Engineer: The target is a YfcL family protein from Pistricoccus aurantiacus: MSHPQRCEPIIRHVKISFQDTGDHDTMTDPLADRAAAIHEALRHMENHADEDQLFALGYLIPQVPLVMEMAEYEPENVEPEDFDALFAEWLEGTFAEDAMSPQDRGQILMLWLEACQLADAA

The starting antibody Fv, numbered sequentially along each chain, is: VH: QVQLQQSGAELVRPGTSVKVSCKASGYNFTSGAIQWIKQRPGQGLEWIGVILLGPGITDYNANFKGKATLTADKSSSIVYMQLSSLTSDDSAVYFCARFVLLPEVDYYYWGQGTTLTVSS VL: DVVMTQTPLSLPVSLGDQASISCSSSQSIRDSNGNTYLHWYLQKPGQSPKLLIYKVSNRASGVPDRFSGSGSGTYFTLKISRVEAEDLGVYFCSQLLNLRTTFGGGTKLEIK

Predicted structure:
């Protein structure tokens, strides 16, 4: 890992209520909101994907909720881009464990970047 | 307004290393990517690699693995390309360019280029 | 990696002529979302490339409507309906499937 040395600054466990009322008088969760937006973008992309692209989307989609389940943070201390960094660090570790071709790695990262940009536009 | 400002020209000796910077301004780093391109005098464009600015994830042209190293400093919005073990074949203009996948107003910007001269 | 083959290498014209430049790819460059990231650039001496057309057919901001792009699959075309002096230079196509960019070899548009 080429990142600056910091003790576990990114991965945290979090308990996020799925049935939050959405009342804007309550505290929002920027990390969970970003994760949900990216997850929705990826699922939209999956609905329109060709068969040869389903591997890369199948690689990404289930990891979004997994990373959120394992994330530990205080909502008032994070920004949306913290999710992107956390997820990418997770992906980088997973790529290191797999014997992925540059083409498969590039396909996965391209889909992730597209999902991030779609989520930015929403 | 997206801008990419590159560091100035370099004159260096063979066998040394050089680090070129590319400072980005005017956009959100959350989904940004910077690629680097080599152009020898009178020649075409050769892709070196890409760095995703948020996570620092990189990918390289096989011809540049071991030659080029891309890094990013998110707090300052600067991307660096280090070239190692320089030879005269590395003499070229090097561009950084913003990499965008969706149509947006600040779509594609190239830096002004950094001229590298490797001479003995 | 995807090979981009660009023709012609040199295109001499008179001002006011139509010009047509082609790029072909060694494989389909359509991504998983149906997007085709085929872009056209113009580079003048001593300058960085400037984007003309993105995603096959969309003109970049400030690019005159005499420039048009078309194509699909593995074959793509840039057309200039009436060449002006400011259009002279070297044109490049590019693609970026799987975040791995490749460029066509370039076409020098020059006066006869």

Analyst: Every structure and binding effect we discuss is computed, not measured.

Engineer: With H: and L: marking the heavy and light chains, and target residues unprefixed, what does H:glycine 54 to alanine do?

Analyst: Predicted binding is about the same, so the starting design remains the incumbent. The added methyl in CDR-H2 meets Asp84, whereas glycine has no steady partner.

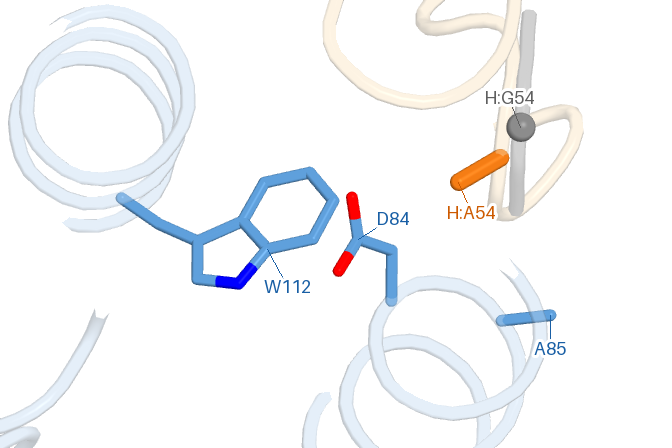
H:glycine 54 to alanine near Asp84, Ala85 and Trp112, with the old side chain gray, the new orange and target residues blue. Each close-up shows one of several predicted models, with close polar atoms joined by dashes; the text follows the consensus of the predictions, so the two can differ.

Engineer: And L:serine 32 to alanine, in CDR-L1?

Analyst: It is expected to help, and becomes the incumbent. Serine rests against Gln53; alanine keeps that contact, adds a backbone hydrogen bond there and reaches Gln107 and Leu111. Nearby, L:Asn35 gains a hydrogen bond to Glu114. Dropping the hydroxyl may let the loop settle closer.

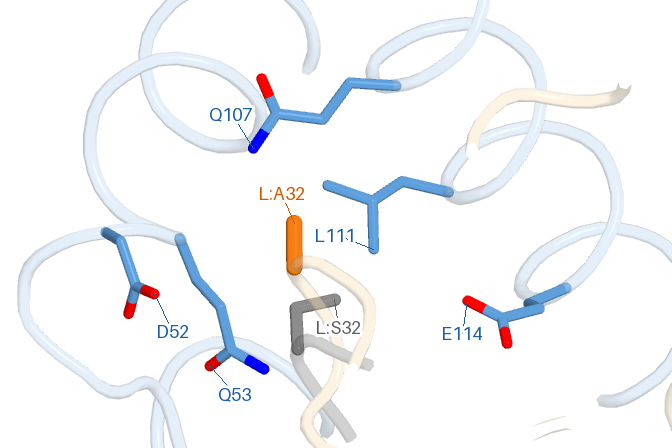
L:serine 32 to alanine, with Gln53, Gln107 and Leu111.

Engineer: What about L:leucine 99 to histidine, in CDR-L3?

Analyst: This variant underperforms in silico. Leucine nestles against Leu109 and Met110, while histidine only grazes Gly106 and Met110. A polar ring probably suits this hydrophobic stretch of helix less well.

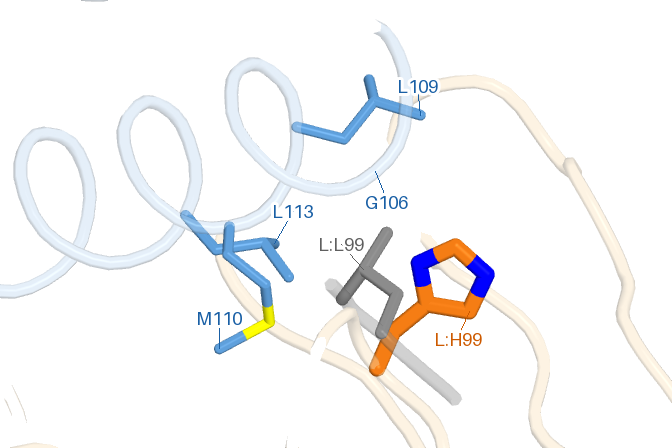
L:leucine 99 to histidine, with Gly106, Leu109 and Met110.

Engineer: How does H:aspartate 59 to glycine fare in CDR-H2?

Analyst: It is predicted to weaken binding. Aspartate lightly touches Arg105, and glycine loses that contact, presumably along with a useful charge attraction. Hydrogen bonds from CDR-H1 to Gln117 and Asp120 also disappear.

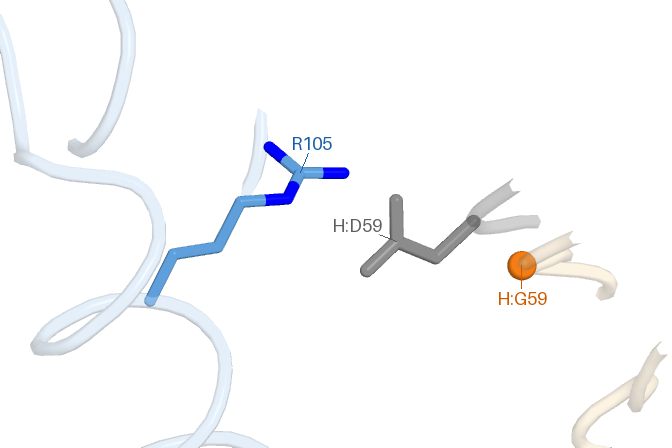
H:aspartate 59 to glycine, beside Arg105.

Engineer: In the same loop, H:proline 55 to glycine?

Analyst: That outperforms the incumbent in silico and is carried forward. Proline sits against Ala88, whereas glycine merely brushes Asp84, Ala85 and Ala88. These lighter contacts don't explain the gain, though removing the rigid ring might relax the loop.

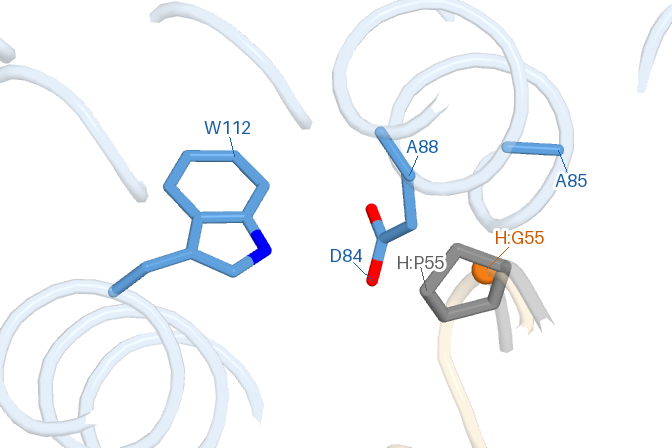
H:proline 55 to glycine, with Asp84, Ala85 and Ala88.

Engineer: What happens with the reversal, L:alanine 32 to serine?

Analyst: Expected affinity hardly moves, so alanine stays. Both residues lie against Gln53, and serine also meets Asp52. Alanine's earlier advantage apparently depends on the surrounding design.

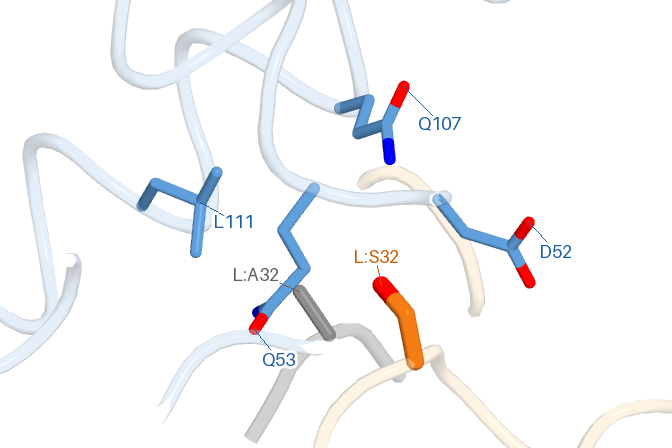
L:alanine 32 to serine, with Asp52 and Gln53.

Engineer: And L:asparagine 98 to leucine, in CDR-L3?

Analyst: It is expected neither to help nor to hurt, and asparagine is retained. Either side chain lies along Gly106 and Gln107, suggesting that this spot has little preference between an amide and a similarly sized hydrocarbon.

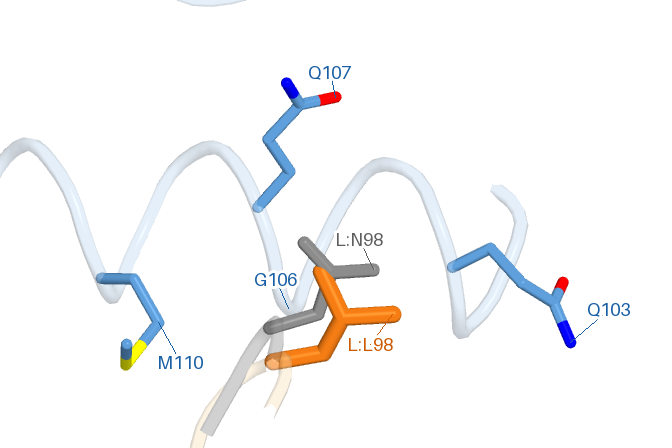
L:asparagine 98 to leucine, with Gly106 and Gln107.

Engineer: What does L:leucine 96 to arginine do in that loop?

Analyst: The variant is roughly level in silico and isn't adopted. Arginine leans on Met110, which leucine only skims, but L:Tyr37 loses its own contact with that methionine. The two changes may cancel.

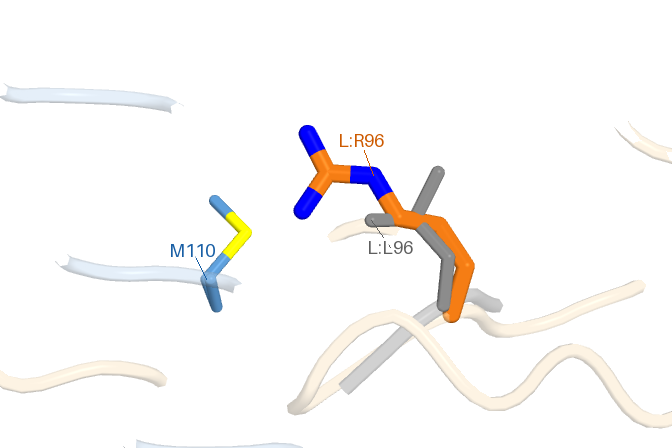
L:leucine 96 to arginine, beside Met110.

Engineer: How about H:aspartate 59 to tyrosine?

Analyst: This is expected to reduce affinity sharply. Aspartate sits at the edge of Arg105 and Gly106, but tyrosine cannot be placed reliably, so the structural explanation is uncertain. Both glycine and tyrosine remove the negative charge, which may be their shared problem.

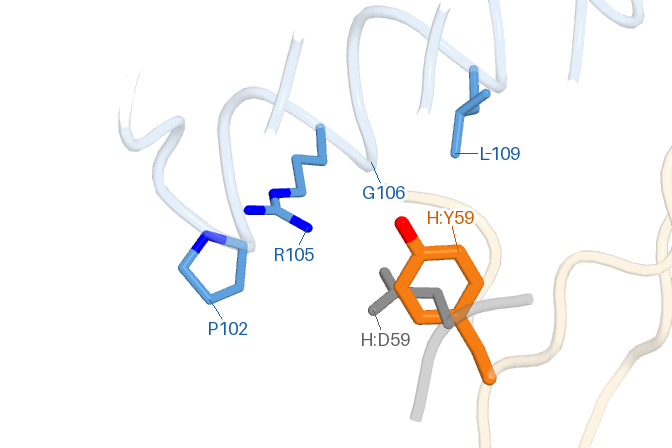
H:aspartate 59 to tyrosine, with Pro102, Arg105 and Gly106.

Engineer: In CDR-H3, what comes of H:leucine 101 to phenylalanine?

Analyst: Little change in binding is predicted, so leucine remains. Both cover Met110, Leu113 and Glu114, while at Gln117 a packing contact replaces leucine's backbone hydrogen bond. The surface seems to accept a larger hydrophobic group without rewarding it.

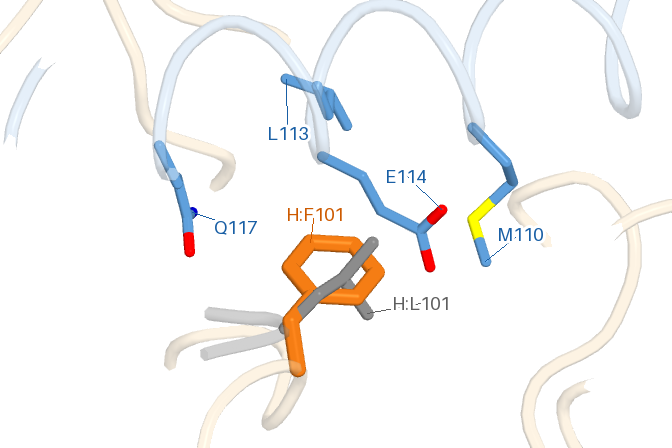
H:leucine 101 to phenylalanine, with Met110, Leu113, Glu114 and Gln117.

Engineer: And H:isoleucine 57 to lysine, in CDR-H2?

Analyst: Binding is predicted to weaken greatly. Isoleucine spans Ala88, Glu92 and Leu109. Lysine keeps only Leu109 and brings its positive charge near Arg105, so lost packing and repulsion probably compound each other.

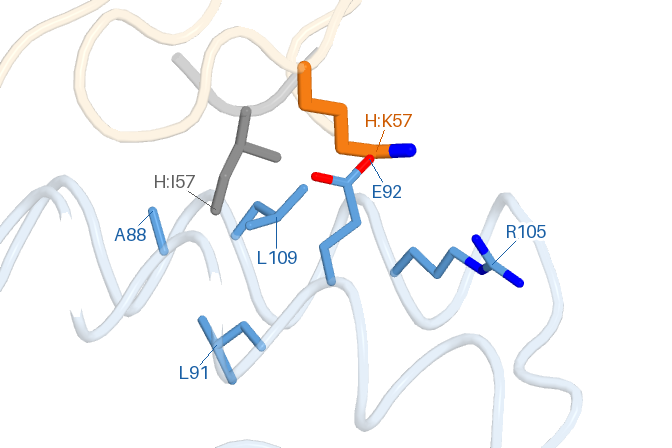
H:isoleucine 57 to lysine, with Ala88, Glu92, Arg105 and Leu109.

Engineer: What about H:serine 31 to tyrosine, in CDR-H1?

Analyst: It underperforms by a wide margin in silico. Serine makes glancing contact with Gln117 and Asp120; tyrosine presses against Asp120, and H:Leu101 loses touch with Glu114. The ring may be too bulky here, although the contacts alone don't account for so large a drop.

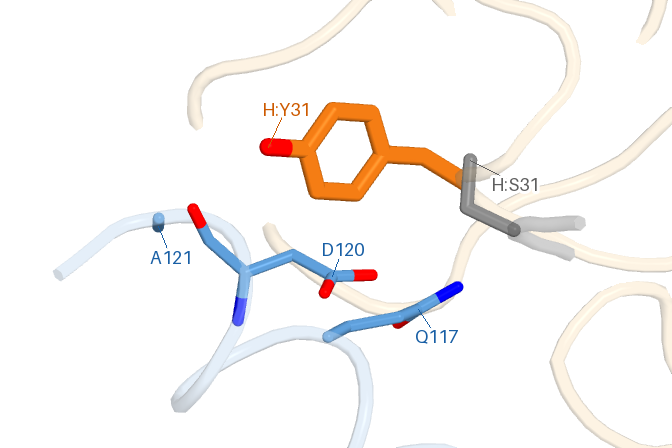
H:serine 31 to tyrosine, with Gln117, Asp120 and Ala121.

Engineer: How does L:arginine 30 to asparagine do in CDR-L1?

Analyst: Predicted affinity is essentially unchanged, and the incumbent stands. Arginine forms a salt bridge with Asp50, while asparagine finds no lasting partner. That pairing on a target loop seems to contribute little, perhaps because water competes for both charges.

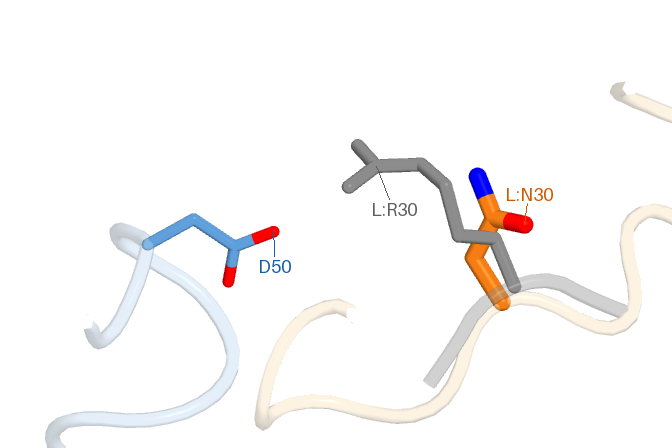
L:arginine 30 to asparagine, beside Asp50.

Engineer: What does H:glycine 54 to alanine do on the present incumbent?

Analyst: Here it is expected to enhance affinity, and it is kept. Glycine just skirts Asp84 and Ala85; alanine fits against Asp84 and Cys116 and makes a backbone hydrogen bond to Trp112. The same mutation was neutral beside H:Pro55, so the more flexible H:Gly55 may let it settle in, although L:Ala32 also distinguishes the two backgrounds.

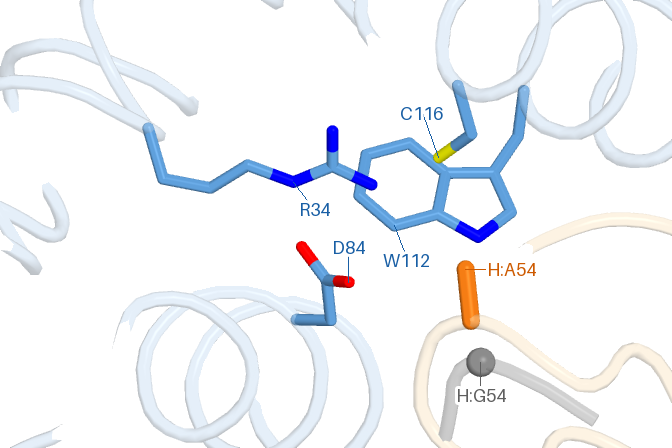
H:glycine 54 to alanine, with Asp84, Trp112 and Cys116.

Engineer: Which design is best overall?

Analyst: The one combining L:serine 32 to alanine, H:proline 55 to glycine and H:glycine 54 to alanine. It far outperforms the start in silico, with moderate confidence in the modelled interface. Its sequence is: VH: QVQLQQSGAELVRPGTSVKVSCKASGYNFTSGAIQWIKQRPGQGLEWIGVILLAGGITDYNANFKGKATLTADKSSSIVYMQLSSLTSDDSAVYFCARFVLLPEVDYYYWGQGTTLTVSS VL: DVVMTQTPLSLPVSLGDQASISCSSSQSIRDANGNTYLHWYLQKPGQSPKLLIYKVSNRASGVPDRFSGSGSGTYFTLKISRVEAEDLGVYFCSQLLNLRTTFGGGTKLEIK

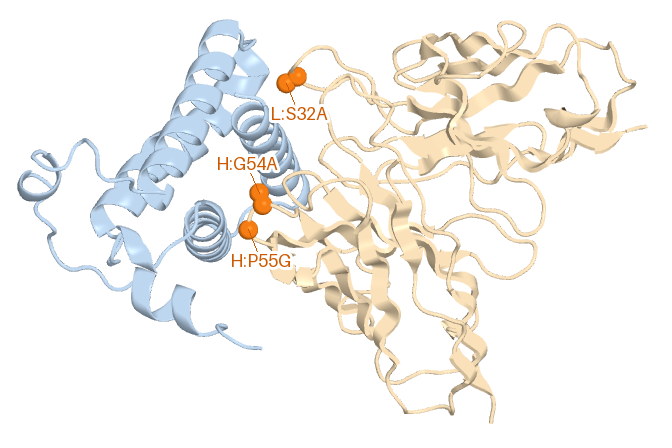
The final complex, with the target pale blue, the binder pale orange and side chains that differ from the start as orange spheres.

Engineer: So what does this target want from a binder?

Analyst: The predictions favor hydrophobic side chains against its helices: H:Ile57 on Ala88 and Leu109, L:Leu99 on Leu109 and Met110, and H:Leu101 or phenylalanine on Met110 and Leu113. Around these they favor acidic H:Asp59, which forms a salt bridge with Arg105 in the final model, and small, polar H:Ser31, which hydrogen-bonds to Asp120. Small residues are also preferred at H:Ala54 and H:Gly55 together, and less consistently at L:Ala32.

The substitutions at L:Arg30, L:Leu96 and L:Asn98 make little computed difference. What the predictions discourage is a positive charge replacing H:Ile57 near Arg105, losing the acid at H:Asp59, a polar ring replacing L:Leu99, and a bulky aromatic replacing H:Ser31.